# Swapping residues in a minibinder against an Aha1-like domain

The target is the Activator of Hsp90 ATPase homologue 1/2-like C-terminal domain-containing protein from Acidobacteriota.

Target sequence: MKKIIHFVRIHDDPEKVYRALTTKEGLTGWWSTSVNVQPGIIRFYFGGDFNPEMEVTKLEPNRLVEWKCVGGHDKWRDNTFTFELRDVNGEAHLMFVQVYAQELSDEDYGTYNFNWGYYLGSLKHLCETGTGTPFKAITTVDYSG

Starting minibinder: SYTKEELFEMLKEWRKEKGIKEITLEDVKEFLNELYEKEGEEILLSTEQIKELYERIKEYKKQ

Computed backbone of the complex, before any changes:
Amino acid sequence: MKKIIHFVRIHDDPEKVYRALTTKEGLTGWWSTSVNVQPGIIRFYFGGDFNPEMEVTKLEPNRLVEWKCVGGHDKWRDNTFTFELRDVNGEAHLMFVQVYAQELSDEDYGTYNFNWGYYLGSLKHLCETGTGTPFKAITTVDYSG
Amino acid sequence: SYTKEELFEMLKEWRKEKGIKEITLEDVKEFLNELYEKEGEEILLSTEQIKELYERIKEYKKQ
């Protein structure tokens, strides 16, 4: 069973990081500019065959966010994504873990690992500076509720 | 943010305002969606917590 693991020191409150993981404004600030948020579900749009639909399976305020991919990218089906935050002197230490439910080629591992490194850096920059580097999705879908 | 008790009290009032007698899981999700729109589209509850809220309100008897 393969895992992708990233440990990131973020020089800001765990509360700000938690909000960046749990609000549409936050999520569009670091990962994809096109996100739909509904009760218990986050849908990310990148285009092509990569539009992960994430069931939010665990929430512990300012400490833990866990997703399970339930659609939108076959290679991630039933993968879990854990964002664990520790408060270290008022700063957030983030442990990210993705657990694969499928076989993972070296090439795919390399690609996903590199991309997570980039976008977790985007999350860090968003929290520390107010500006991240999300993927700029080309979508016109309106999810006004 | 809201505590579990605050959300339950708000759901009770929302249910009363909507005139809902037999509340469904979809009704609870609608309540949360309306609240999300007011609170900046924040994911307030996990799927398990949403089901727990639903089970609680479904079994709630006005005393």

All structures here are modelled, and every effect on binding is predicted from them rather than measured.

## Round 1

The binder receives serine in place of Glu37 and tryptophan in place of Leu44. Computed binding goes down, so the starting design remains the parent sequence. Position 37, in the binder's second helix, has no steady target contact either way, and loop position 44 only grazes target Leu59 before and after. These contacts do not explain the drop.

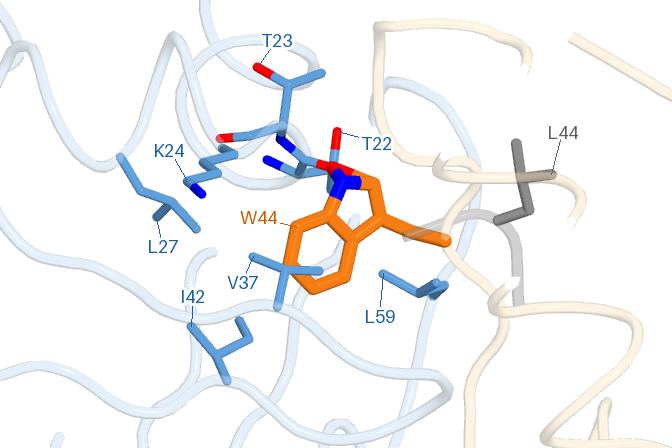
Tryptophan in place of Leu44 near target Thr22 and Leu59, with the old side chain gray, the new one orange and target residues blue. Only one of the repeated predictions is pictured each time, with dashes for its possible hydrogen bonds; some don't hold up in repeat predictions, and the text doesn't count them.

## Round 2

Leucine in place of Glu42 and lysine in place of Ile50 are strongly disfavored by the calculation. The variant has no reliable docked arrangement. In the parent, loop residue Glu42 forms a salt bridge with target Arg19, while Ile50, in the third helix, rests on target Pro39. A charged lysine is probably a poor partner for that nonpolar ring.

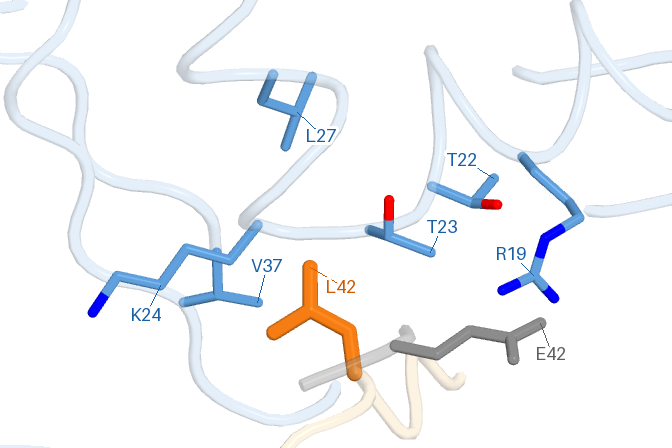
Leucine in place of Glu42, with target Arg19 and Thr23.

## Round 3

With tryptophan in place of Tyr36 and methionine in place of Glu42, predicted binding is much weaker. Tryptophan, on the second helix, covers target Val37, Gln38 and Pro39 as tyrosine does. Methionine gives up the salt bridge and spreads over target Thr22 to Lys24 and Val37. Binder Leu44 gains packing, but binder Glu41 loses its backbone hydrogen bond and salt bridge to target Lys24, perhaps the costlier change.

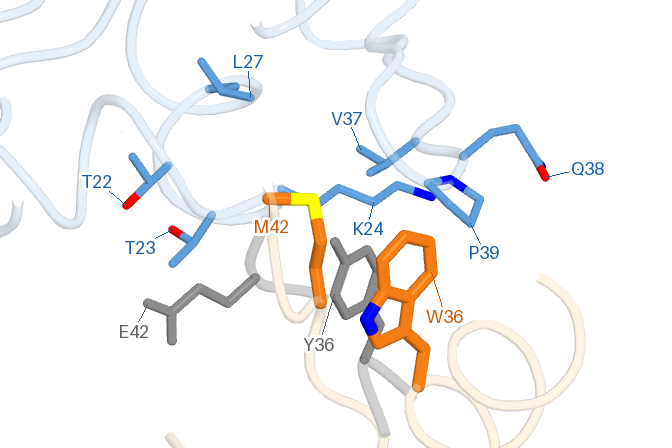
Tryptophan in place of Tyr36 and methionine in place of Glu42, with target Lys24, Val37 and Pro39.

## Round 4

Isoleucine in place of Leu45 and tyrosine in place of Thr47 are predicted to be highly deleterious. No convincing complex forms. The parent's Leu45 only brushes the target, but Thr47, early in the third helix, sits against target Gly40 and Glu55 and makes a backbone hydrogen bond with target Val56. An aromatic ring may not fit so close a seat.

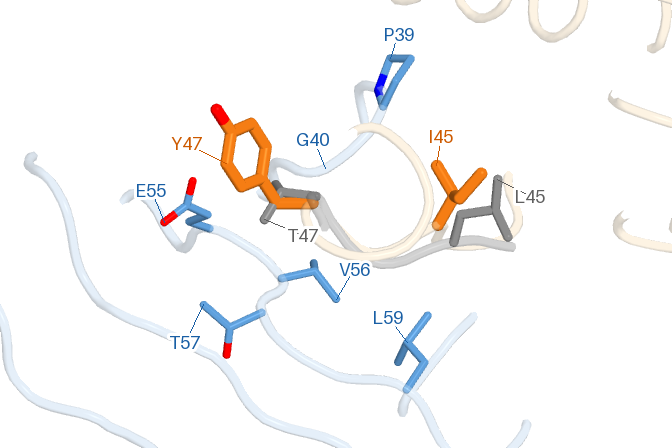
Tyrosine in place of Thr47 and isoleucine in place of Leu45, with target Gly40, Glu55 and Val56.

## Round 5

Next come threonine in place of Lys29 and alanine in place of Thr47, a pair that is inferior by the score. Thr29, on the second helix, lies more firmly on target Pro39. Ala47 keeps the backbone bond but no longer packs on target Gly40, suggesting that it underfills the site. Binder Glu42 also loses its salt bridge.

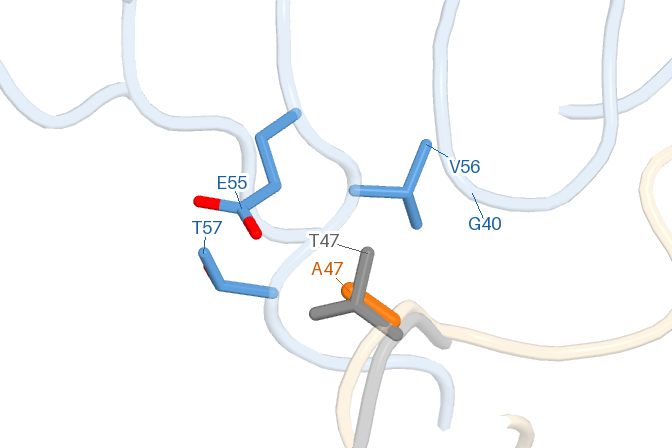
Alanine in place of Thr47, with target Gly40, Glu55 and Val56.

## Round 6

Given glutamine in place of Asn33 and lysine in place of Leu45, computed binding goes down sharply. Position 33, on the second helix, still touches target Pro39. The backbones of binder Lys45 and Leu44 gain hydrogen bonds to target Gly40 and Thr22, respectively, while binder Glu41 loses its backbone bond and salt bridge to target Lys24. The new bonds apparently fail to compensate.

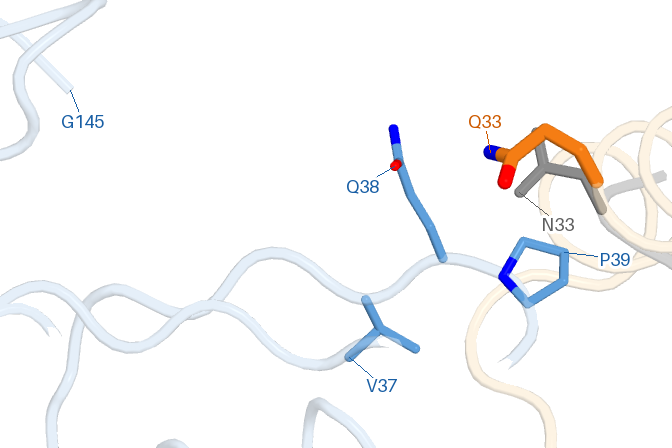
Glutamine in place of Asn33, with target Gln38 and Pro39.

## Round 7

Serine in place of Glu42 and alanine in place of Ser46 are favored by the calculation, and both enter the parent sequence. Ser42 only skims target Thr22 and Thr23, so the salt bridge to target Arg19 is dispensable in this pairing. Loop residue Ala46 lies on the target strand from Val56 to Lys58, as serine does. A methyl group may be cheaper to bury there than a hydroxyl, though neither swap is tested alone.

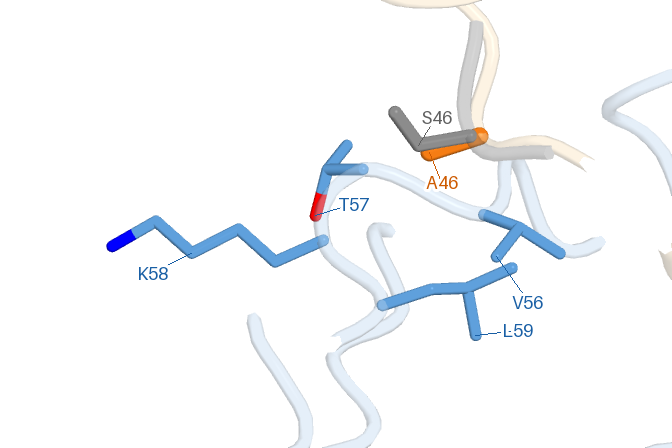
Alanine in place of Ser46, with target Val56, Thr57 and Lys58.

## Round 8

Predicted binding is weaker than the new parent's with glutamate in place of Ser42 and leucine in place of Ile43. The salt bridge to target Arg19 returns. Leu43, in the loop, retains the backbone bond to target Thr22 and the packing on target Val37, Ile42 and Val56. Isoleucine's branching may suit this hydrophobic patch better, but the contacts leave the cause open.

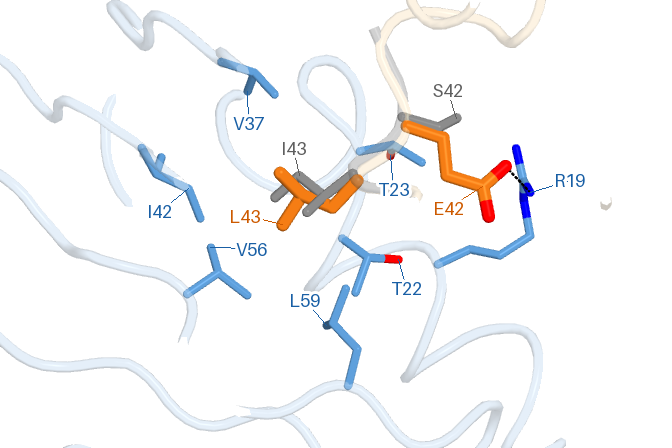
Leucine in place of Ile43 and glutamate in place of Ser42, with target Arg19, Val37, Ile42 and Val56.

## Round 9

Methionine in place of Ile43 and asparagine in place of Thr47 make a design far inferior by the score. Its position on the target is uncertain. Both swaps remove compact, beta-branched side chains that probably help seat the binder: Ile43 on the hydrophobic patch, and Thr47, which in this parent also hydrogen-bonds to target Glu55.

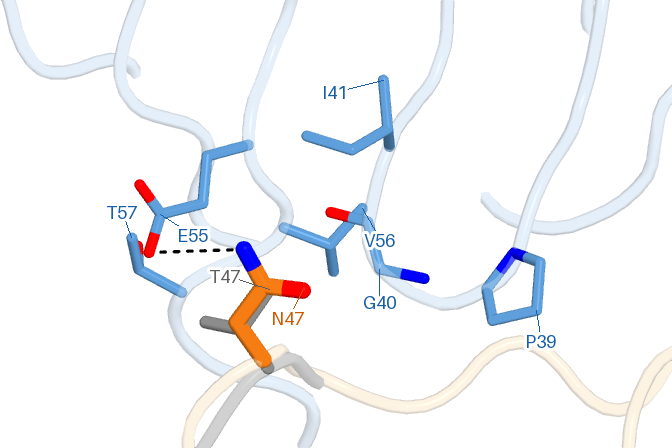
Asparagine in place of Thr47, with target Gly40, Glu55 and Val56.

## Round 10

The binder takes serine in place of Lys29 and arginine in place of Tyr36, and predicted binding is much weaker. No dependable binding mode emerges. Both parent residues lie against target Pro39, Lys29 presumably through its hydrocarbon stem, so the pair may leave that ring poorly covered.

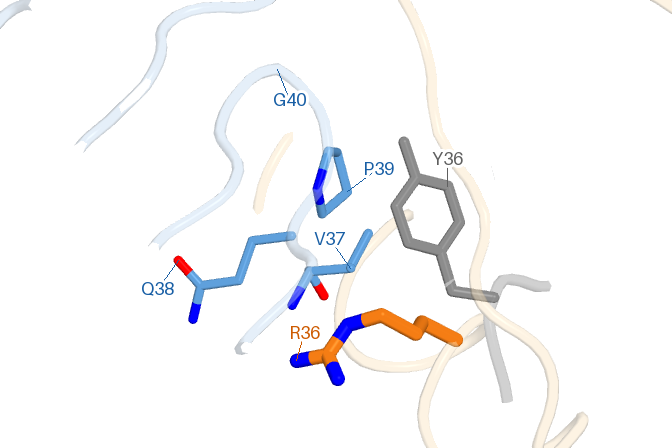
Arginine in place of Tyr36, with target Val37, Gln38 and Pro39.

## Round 11

Serine in place of Tyr36 and leucine in place of Thr47 are heavily disfavored by the calculation. The model cannot settle on a placement. Serine offers little surface to target Val37 through Pro39, and leucine lacks a hydroxyl for target Glu55. Either could contribute.

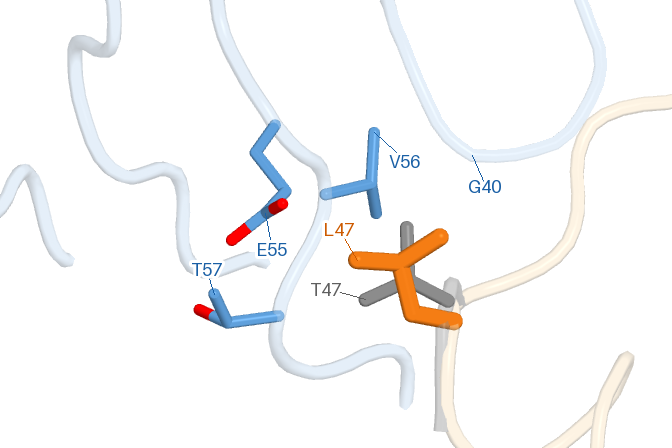
Leucine in place of Thr47, with target Gly40 and Glu55.

## Round 12

With serine in place of Asn33 and isoleucine in place of Ser42, computed binding goes down. Ser33 still meets target Pro39, and Ile42 adds packing on target Thr23. As in rounds 2 and 3, a hydrophobic residue at 42 accompanies a loss, hinting that this spot prefers a polar side chain.

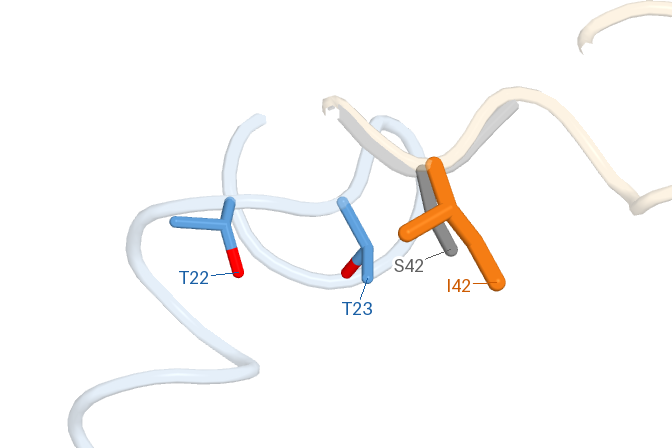
Isoleucine in place of Ser42, with target Thr22 and Thr23.

## Round 13

Valine in place of Lys29 and arginine in place of Tyr36 are predicted to be very deleterious. Arg36 hydrogen-bonds to the backbone of target Val37 but leaves target Pro39, which Val29 hardly reaches. Losing cover on the proline from both positions may outweigh the new bond.

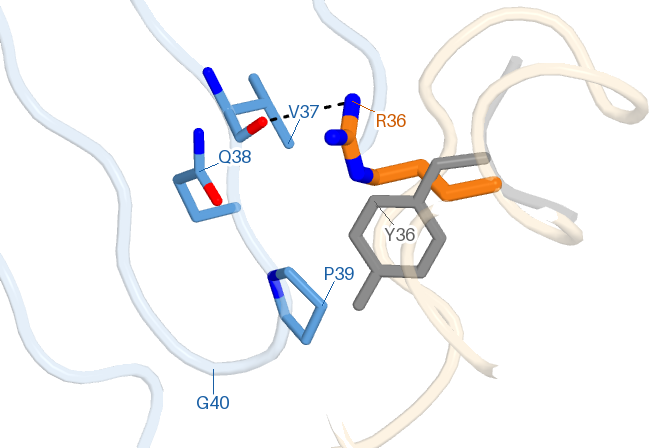
Arginine in place of Tyr36, with target Val37, Pro39 and Gly40.

## Round 14

Threonine in place of Lys29 and proline in place of Asn33 send computed binding far down. The complex has no trustworthy geometry. Proline lacks the amide hydrogen a helix needs, so it probably distorts the binder helix facing target Pro39.

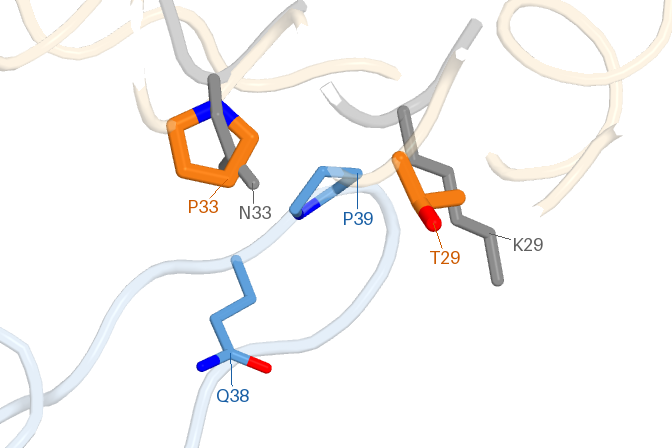
Proline in place of Asn33 and threonine in place of Lys29, with target Gln38 and Pro39.

## Round 15

A variant with asparagine in place of Leu45 and glutamate in place of Thr47 is greatly inferior by the score. It does not dock convincingly. Glutamate would bring a negative charge beside target Glu55, plausibly turning a hydrogen bond into repulsion.

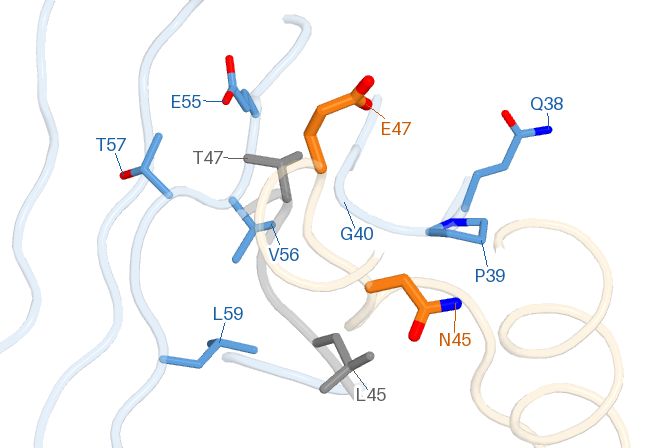
Glutamate in place of Thr47 and asparagine in place of Leu45, laid onto the earlier design's pose, with target Glu55 and Leu59.

## Round 16

Tyrosine in place of Lys29 and aspartate in place of Asn33 leave predicted binding much weaker. Tyr29 rests on target Pro39, but Asp33 scarcely meets it, and the binder shifts. Binder Leu44 and Leu45 gain contacts, while binder Glu41 and Ile43 lose their backbone bonds to target Lys24 and Thr22. Helix swaps can thus apparently unseat the loop.

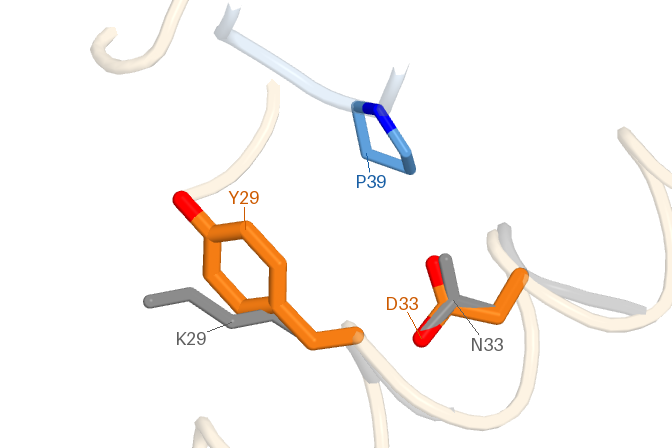
Aspartate in place of Asn33 and tyrosine in place of Lys29, with target Pro39 and the old binder laid onto the new pose.

## Round 17

Methionine in place of Leu32 and phenylalanine in place of Leu45 are strongly disfavored by the calculation. No well-defined complex results. The parent's Leu32, on the second helix, packs against target Pro39, and Leu45 only grazes target Gly40 and Leu59. The swaps might disturb the binder's own packing, but the contacts cannot tell us.

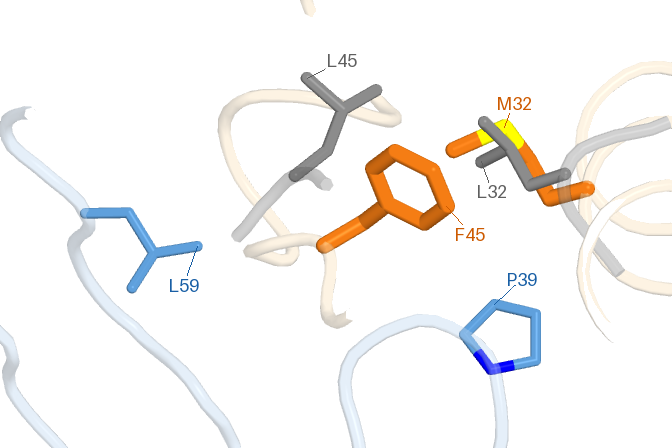
Phenylalanine in place of Leu45 and methionine in place of Leu32, with target Pro39 and Leu59.

## Round 18

Valine in place of Leu32 and glutamine in place of Tyr36 are predicted to be beneficial, and both join the parent sequence. Val32 keeps the contact with target Pro39, while Gln36 only lightly touches target Val37 through Gly40. An aromatic ring at 36 is therefore not required. Trimming both side chains may let the helix settle better, though the contacts show no clear gain.

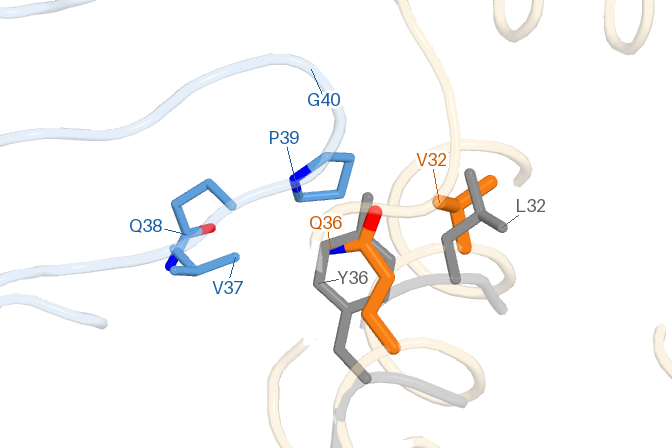
Glutamine in place of Tyr36 and valine in place of Leu32, with target Val37 through Gly40.

## Round 19

With asparagine in place of Leu45 and leucine in place of Thr47, computed binding goes down steeply. The binder finds no reliable placement. Each swap has already appeared in another poor pairing, and losing threonine's fit against target Gly40 and Glu55 is again a plausible cause.

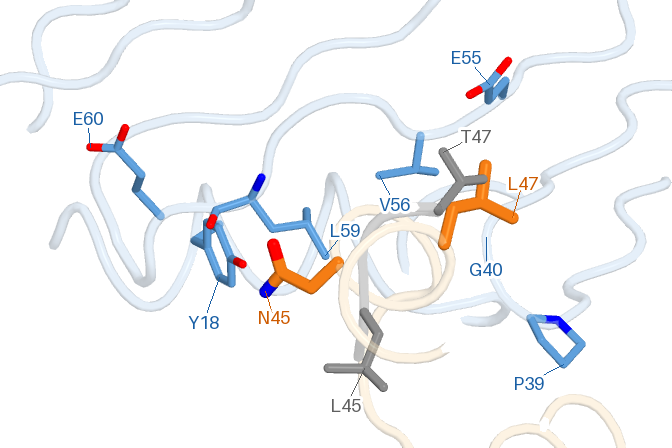
Leucine in place of Thr47 and asparagine in place of Leu45, laid onto the earlier design's pose, with target Gly40, Glu55 and Leu59.

## What the predictions favor

The best design comes from round 18 and carries Val32, Gln36, Ser42 and Ala46. It is superior to the start by the score, and its interface is modelled with confidence.

Final sequence: SYTKEELFEMLKEWRKEKGIKEITLEDVKEFVNELQEKEGESILLATEQIKELYERIKEYKKQ

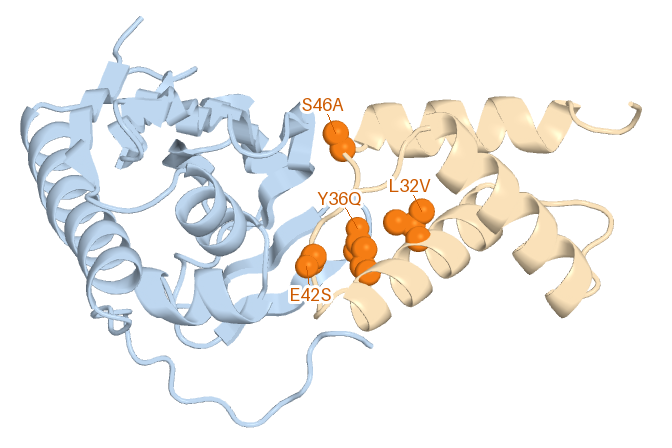
The whole final complex, with the target pale blue, the binder pale orange and side chains that differ from the start as orange spheres.

Because every swap comes paired, single-residue preferences are inferences. The predictions favor preserving the backbone hydrogen bonds from binder Glu41, Ile43 and Thr47 to target Lys24, Thr22 and Val56, respectively. They favor isoleucine at 43 for the hydrophobic patch, alanine at 46 against the target strand, and threonine at 47, small enough to sit by target Gly40 and able to hydrogen-bond to target Glu55. Target Pro39 is best served by the uncharged surfaces of binder Val32, Asn33, Ile50 and the stem of Lys29. Serine at 42 and glutamine at 36 do well with only light contact.

The predictions argue against replacing binder Thr47 or Leu45, hydrophobic side chains at 42, arginine at 36, proline within the second helix, and extra contacts gained at the cost of the loop's existing backbone bonds.